Designing a minibinder against a Sporomusaceae YjcQ family protein

Tyr68 of the target, a YjcQ family protein from Sporomusaceae, lies on a helix with Ile61, Met64 and Ala65, forming a largely hydrophobic patch beside Pro29 and His30. Charged Asp58 and Arg60 border it, and the site extends to the N-terminal helix.

Target sequence: MRSDLLLKLTQTHLENQDGPWENVSLTGPHDLILIRLCQAQQTQQNFKAINAAALGFDPRIFSMALKYLEKQGYLKGVVYTYQEDDPYPTNVDLSQAQVTAAGEAYEKKLG

Starting binder, 71 residues in three helices: SARSERNRRFRRNMRFVISLAEEADDAEEVIDVGFDIIEENAKNVDPGLARVFAADLRLLRLAKEEEEEEQ

Backbone model:
């Protein structure tokens, strides 16, 4: 019942978006970020071009998506910077970050 | 128009909040950010759009809280 409610909420708002209905989870912010990171890593590019502004994310969404990727074991080495009174990071540093083998394997399954 | 573009970006960010909250174990932080984004944009987007997503986030929070209580 609750899973059905969450699906209905997602589907209702997807009607106002471009893209296929069946691939909602594949187009989430965490998946989009991982795709970009894998592309850069595979071409030996740094991650400077991969940031909230470039991808069109609210910076807080960007930071939380990175935290999710690290929790899943797909990414490591991200440094999070907090403002003194802010409960979530206002900046992230990807310069020492690396996509893991698990992250690369997962990204291949996305498409 | 500038307002049309703000509505589009707002809707996309709200979709991202919902999508990430569905996947995250700690959805409460994600949902809280969603409410913060609504508050920050309330004067700059269509009021109906802000109200719809505020209602959606409240429902999502309730669903997640019920899942936690059942554990």
């Amino acid at each position: 019942m609750r899973s059905d409610l969450l699906l209905k909420l997602t589907q209702t708002h997807l009607e106002n978006q471009d893209g296929p209905w069946e691939n909602v989870s594949l187009t989430g912010p965490h998946d989009l970020i991982l795709i970009r990171l894998c592309q850069a890593q595979q071409t030996q590019q740094n991650f400077k071009a991969i940031n909230a502004a470039a991808l069109g994310f609210d910076p807080r969404i960007f930071s939380m998506a990175l935290k999710y990727l690290e929790k899943q074991g797909y990414l490591k080495g991200v440094v999070y910077t907090y403002q003194e009174d802010d409960p979530y990071p206002t900046n992230v540093d990807l310069s020492q970050a690396q996509v893991t083998a698990a992250g690369e394997a997962y990204e291949k399954k996305l498409g | 128009s500038a307002r049309s573009e703000r509505n589009r970006r707002f809707r996309r960010n709200m979709r991202f909040v919902i999508s990430l909250a569905e996947e995250a174990d700690d959805a409460e932080e994600v949902i809280d950010v969603g409410f913060d984004i609504i508050e920050e944009n309330a004067k700059n987007v269509d009021p109906g759009l802000a109200r719809v997503f505020a209602a959606d986030l409240r429902l999502l929070r309730l669903a997640k809280e019920e899942e936690e209580e059942e554990q």

Initially, binder Phe16, Val17 and Leu20 in helix 1 covered this patch, helix 2 lay against target Arg60, Met64 and Tyr88, and helix 3 met the N-terminal helix. All structures and effects described here come from computer predictions of the interface, not from measurement. Each mutant was made from, and compared with, the running best.

1. Glu29Tyr with Ala63Ile was predicted to diminish binding. In helix 2, the new tyrosine rested on target Met64 and Tyr88, which the glutamate had only grazed. In helix 3, the isoleucine lost alanine's contact with target Leu6, perhaps because its branched side chain fitted poorly.

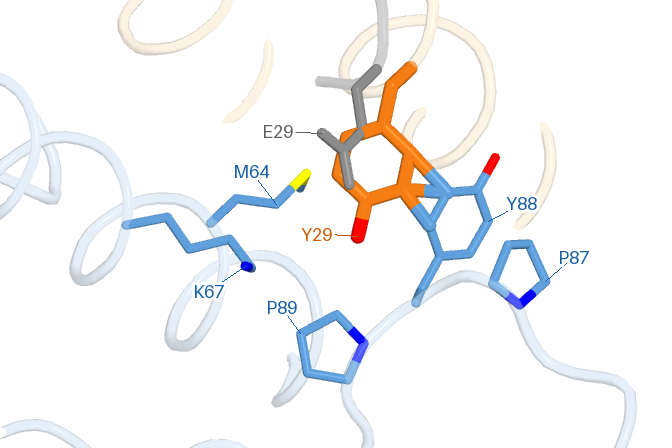
Glu29Tyr beside target Met64 and Tyr88, with the old side chain gray, the new one orange and target residues blue. Only one of the repeated predictions is pictured each time, with dashes for its possible hydrogen bonds; the text follows the consensus of the predictions, so the two can differ.

2. With Arg15Lys, Asp25Asn, Ile37Val and Phe53Ile, predicted binding was weaker. Binder Lys15 and Ile53 reached target Leu14, but the ring contact with target His13 disappeared. Neutralizing loop position 25 removed a salt bridge to target Lys71, and shortening 37 loosened its hold on target Asp58 and Ile61. Any of these losses could have mattered.

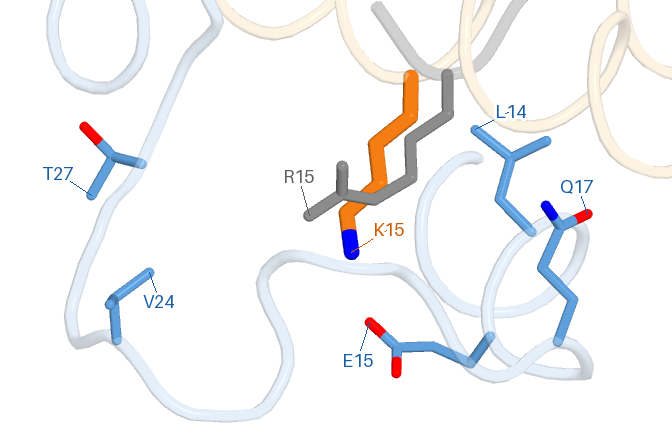
Arg15Lys near target Leu14, Gln17 and Val24.

3. Phe16Gln, Ser19Ala, Leu20Phe and Leu60Val gave stronger predicted binding and became the running best. Binder Phe20 kept leucine's partners, target Pro29, His30, Met64, Ala65 and Tyr68, and its broader ring plausibly filled that pocket better. One turn away, Gln16 retained target Pro29 and Phe57 but released Leu32 and Ile61. The binder's Ala19 and Val60 made only glancing contacts, and no mutation was tested alone.

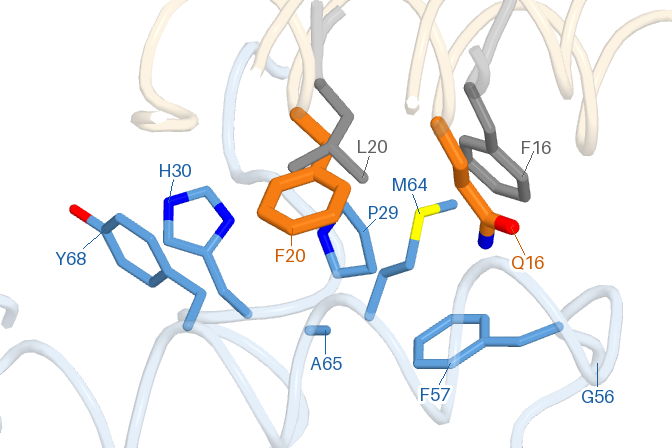
Leu20Phe and Phe16Gln among target Pro29, His30, Phe57, Met64 and Tyr68.

4. Ile18Glu and Val33Leu together were predicted to diminish binding. Binder Leu33 kept valine's contacts with target Arg60, Ile61, Met64 and Tyr88, adding a backbone hydrogen bond to the last. The glutamate, however, gave up isoleucine's contact with target Trp21, so trading a hydrophobic side chain for a charge may have been the cost.

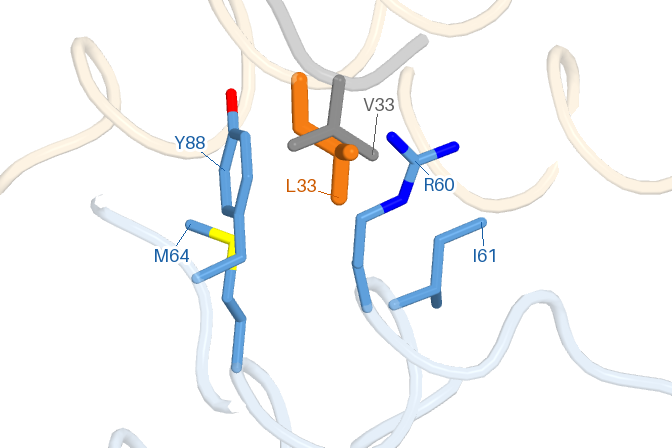
Val33Leu against target Arg60, Ile61, Met64 and Tyr88.

5. Glu23Ser, Ala24Ile, Val52Arg and Ala63Leu were predicted to boost binding, and all were carried forward. The binder shifted, its loop residue Ile24 settling on target Tyr68 and its Leu63 on target Met1 and Leu5. Arg52 in helix 3 hydrogen-bonded to target Asn16, as valine could not. Serine at 23 lost a hydrogen bond to target His30 but removed a negative charge near target Asp31. Credit could not be divided among them.

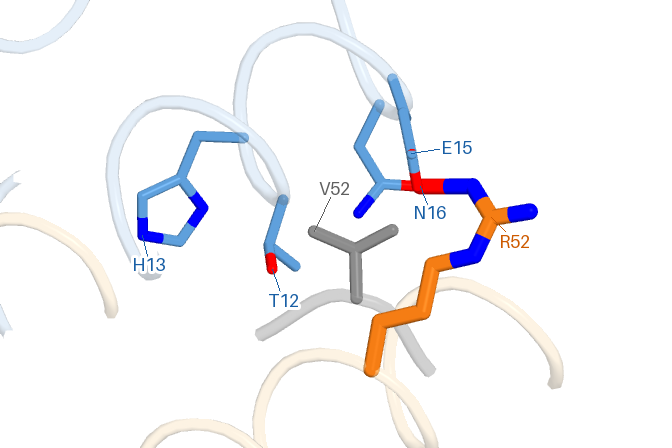
Val52Arg beside target His13 and Asn16.

6. For Arg11His, Ile24Tyr, Ile37Val and Val60Asn, predicted binding was far weaker. The binder could not be placed reliably, leaving no new contacts to interpret. Previously, binder Arg11 had hydrogen-bonded to the target's Asn16 backbone and paired with its Asp18, while the two isoleucines had covered target Tyr68, Asp58 and Ile61.

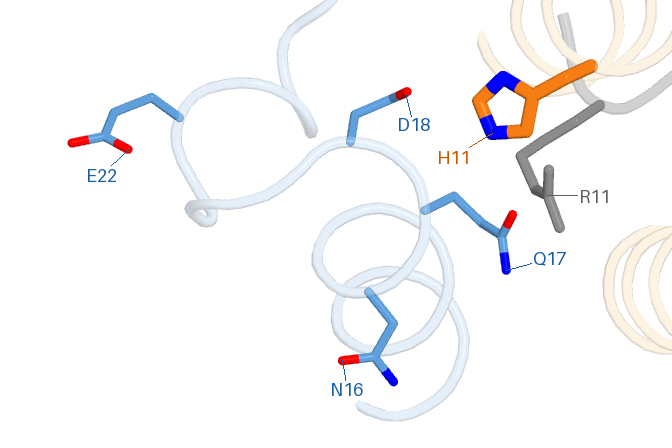
Arg11His with target Asn16, Gln17 and Asp18.

7. Ile24Ala with Glu66Trp was predicted to diminish binding sharply. The alanine still touched target Tyr68, though with less hydrophobic surface to offer, and the tryptophan in helix 3 found no lasting partner. Binder Val30 also left target Met64. Poorer coverage of the patch may have contributed, but the contacts did not fully explain so large a drop.

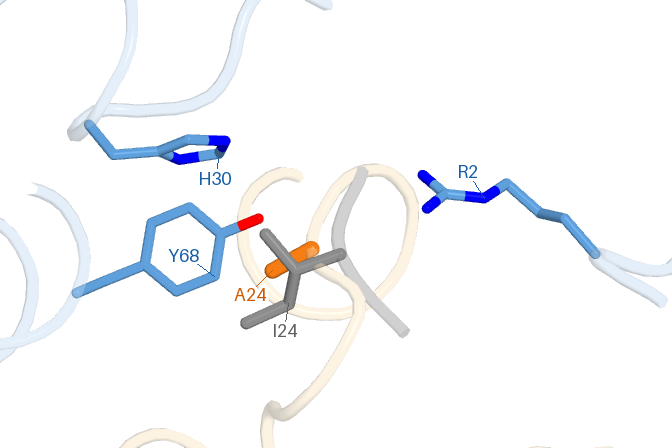
Ile24Ala near target His30 and Tyr68.

8. Ile24Tyr and Arg52Lys left predicted binding much weaker. The tyrosine still lay on target Tyr68, while the lysine touched target Asn16 and Gln17 without arginine's hydrogen bond. Replacing binder Ile24 had again accompanied a steep fall, suggesting that a medium-sized aliphatic side chain suited this spot, although it was never changed alone.

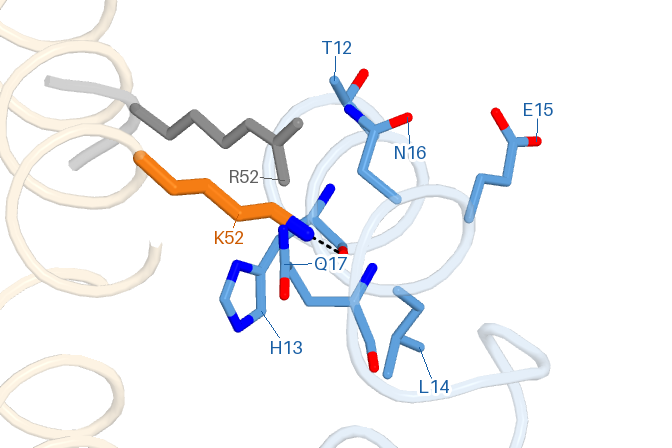
Arg52Lys beside target Asn16 and Gln17.

9. Ser4Asn, Arg12Leu, Arg15Val and Ser23Tyr left predicted binding essentially unchanged. Binder Leu12 exchanged a hydrogen bond to the target's Gly56 backbone for broad packing that included target Trp21, Val24 and Phe57. The valine met target His13, the tyrosine reached target Thr27, His30, Tyr68 and Tyr106, and the asparagine stayed clear. Binder Arg11 lost its polar links, possibly offsetting these gains.

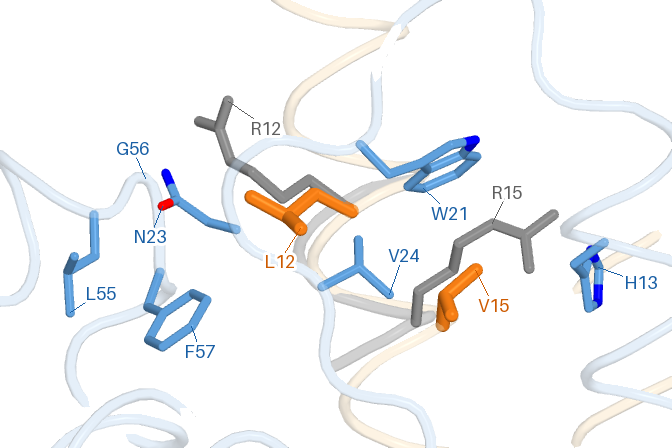
Arg12Leu and Arg15Val near target His13, Trp21, Val24 and Phe57.

10. Val33Tyr with Asp56Thr made little difference to predicted binding. The binder repositioned, and the tyrosine kept valine's partners while adding contact with target Ile61 and a hydrogen bond to target Asp58. The threonine preserved a hydrogen bond to target His13 but left target Leu9 and Thr12. Position 33 apparently had room for a ring.

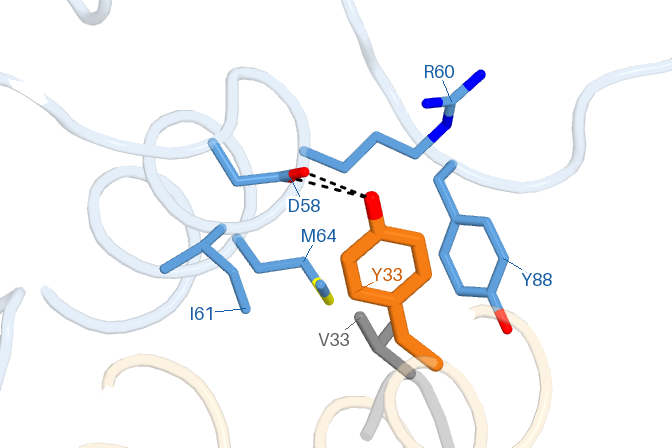
Val33Tyr among target Asp58, Arg60, Ile61, Met64 and Tyr88.

11. Asn13Ile, Ala19Asn, Leu49Gln and Arg52Gln were predicted to diminish binding. The isoleucine lost asparagine's hydrogen bond to the target's Asp58 backbone, and both glutamines withdrew from target Asn16. Binder Asn19, like alanine, merely brushed the target's Leu26 to Gly28 loop. Losing polar anchors in two places was a plausible cause.

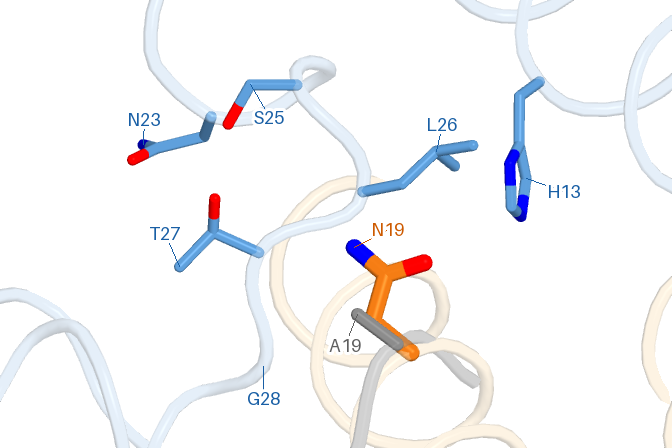
Ala19Asn alongside target Leu26, Thr27 and Gly28.

12. With Arg11Lys and Leu49Ile, predicted binding held steady. The lysine preserved the salt bridge to target Asp18 but not the hydrogen bond to the target's Asn16 backbone. The isoleucine lost contact with that asparagine, which binder Arg15 now touched. Neither lost contact seemed essential.

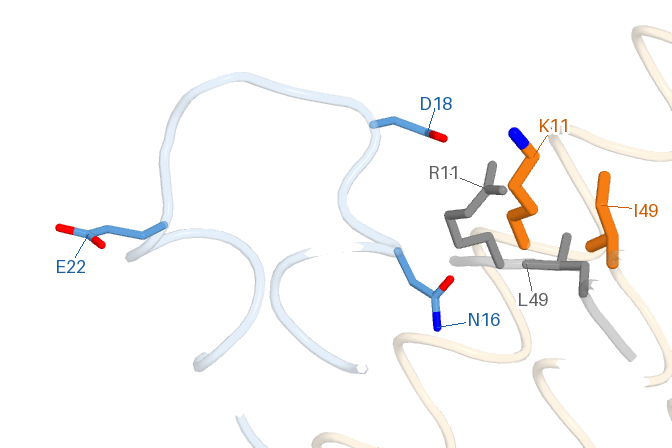
Arg11Lys and Leu49Ile near target Asn16 and Asp18.

13. Predicted binding was weaker after Arg11Pro, Arg52Glu, Phe53Tyr and Asp56Glu. The binder moved, and although its Tyr53 gained a hydrogen bond to target His13, its Glu56 lost one. Proline, which tends to disrupt helices, abandoned target Asp18, and binder Glu52 no longer held target Asn16. Helix 3 also slipped off target Leu5 and Lys8.

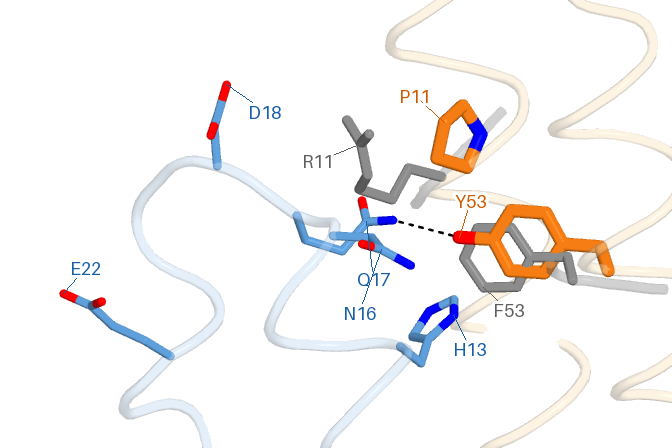
Arg11Pro and Phe53Tyr with target His13, Asn16 and Asp18.

14. Arg15Ser, Val17Gly, Ala19Phe and Glu70Thr were predicted to diminish binding. The phenylalanine lay along target Leu26 to Gly28, while the serine and threonine contributed little, like their predecessors. Glycine surrendered most of valine's contact with target Ile61 and may have destabilized helix 1, perhaps outweighing the new ring.

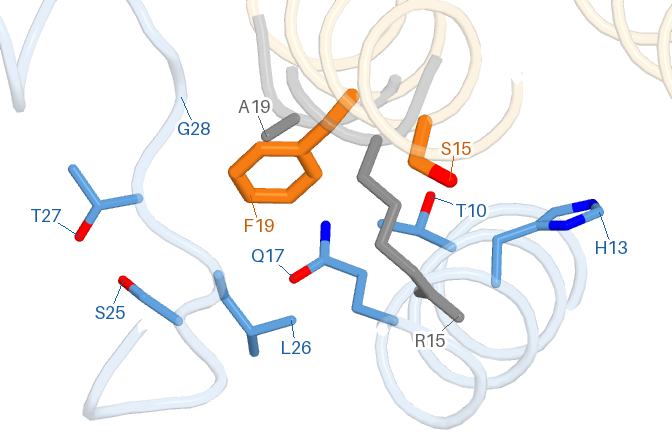
Ala19Phe and Arg15Ser near target His13, Gln17, Leu26, Thr27 and Gly28.

15. Asn13Arg with Phe35Glu made predicted binding stronger, giving a new running best. The arginine lay against target Asp58, replacing a hydrogen bond to its backbone. Opposite charges may have helped, though no salt bridge appeared. Binder position 35 had no stable target contact either way, so any effect there was probably indirect.

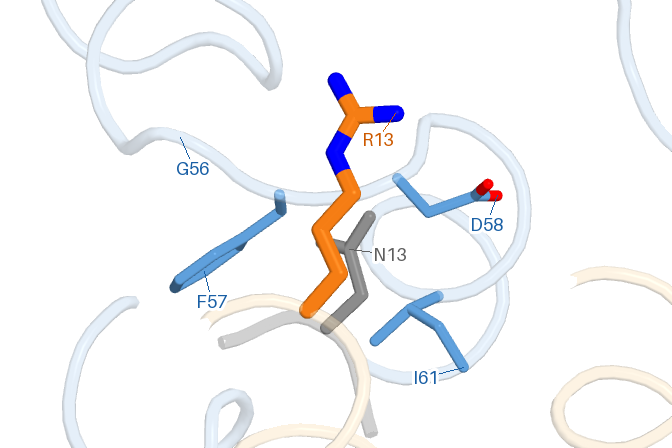
Asn13Arg beside target Phe57, Asp58 and Ile61.

16. Glu22Leu, Asp56Ile, Glu66Ala and Glu70Ala had no appreciable effect on predicted binding. The isoleucine rested on target His13 and Leu14, where aspartate had by now made only faint contact. Binder position 66 traded target Leu5 for Ser3, while 22 and 70 remained off the interface. These acidic side chains appeared dispensable.

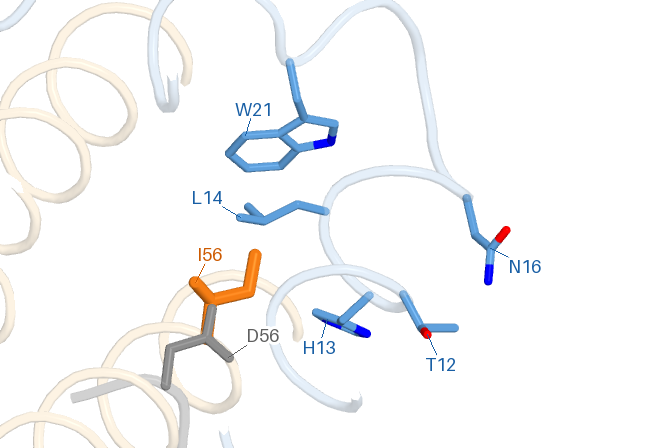
Asp56Ile near target His13 and Leu14.

17. Under Leu59Asp and Glu66Val, predicted binding stayed about level. The aspartate kept target Leu9 and swapped Lys8 for Leu5, which the valine had released. Even a charge in place of leucine was tolerated, suggesting that this end of helix 3 was loosely constrained.

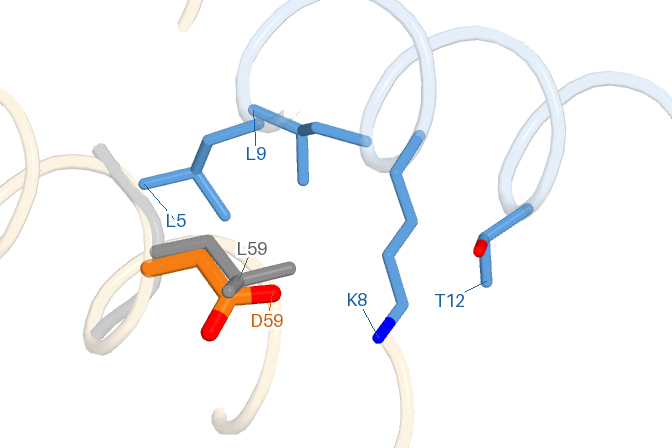
Leu59Asp against target Leu5, Lys8 and Leu9.

The best design overall was mutant 15, which also carried the mutations of mutants 3 and 5. Its interface was confidently modelled, and its predicted binding was much stronger than at the start.

Final binder: SARSERNRRFRRRMRQVIAFAESIDDAEEVIDVGEDIIEENAKNVDPGLARRFAADLRLVRLLKEEEEEEQ

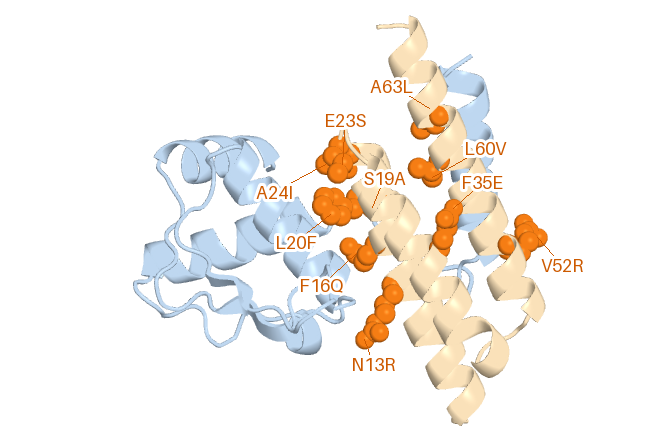
The final complex, with the target pale blue, the binder pale orange and side chains that differ from the start as orange spheres.

For this target, the predictions favored hydrophobic coverage of the central patch, with the caveat that mutations always came in groups. On the binder, that meant an aromatic ring at 20 between target Pro29, His30, Met64, Ala65 and Tyr68, and isoleucine at 24 on target Tyr68. Valines at 17, 30 and 33 covered target Ile61 and Met64, with the last also reaching target Tyr88.

Around the rim, the favored binder placed Arg13 and Ile37 against target Asp58, Gln16 on target Phe57, and Glu40 in a salt bridge with target Arg60. Arginine at 52 also seemed worth keeping: lysine, glutamine and glutamate each accompanied weaker predicted binding, although its link to target Asn16 was not among the final design's main contacts. Binder positions 56 and 59, facing the target's N-terminal helix, accepted varied chemistry.

The predictions argued most strongly against alanine or tyrosine in place of binder Ile24, and more tentatively against shortening its Ile37 or putting glycine or proline into helix 1. Extra contacts from bulky side chains at binder positions 19, 23 or 29 brought no net predicted gain in the combinations tried.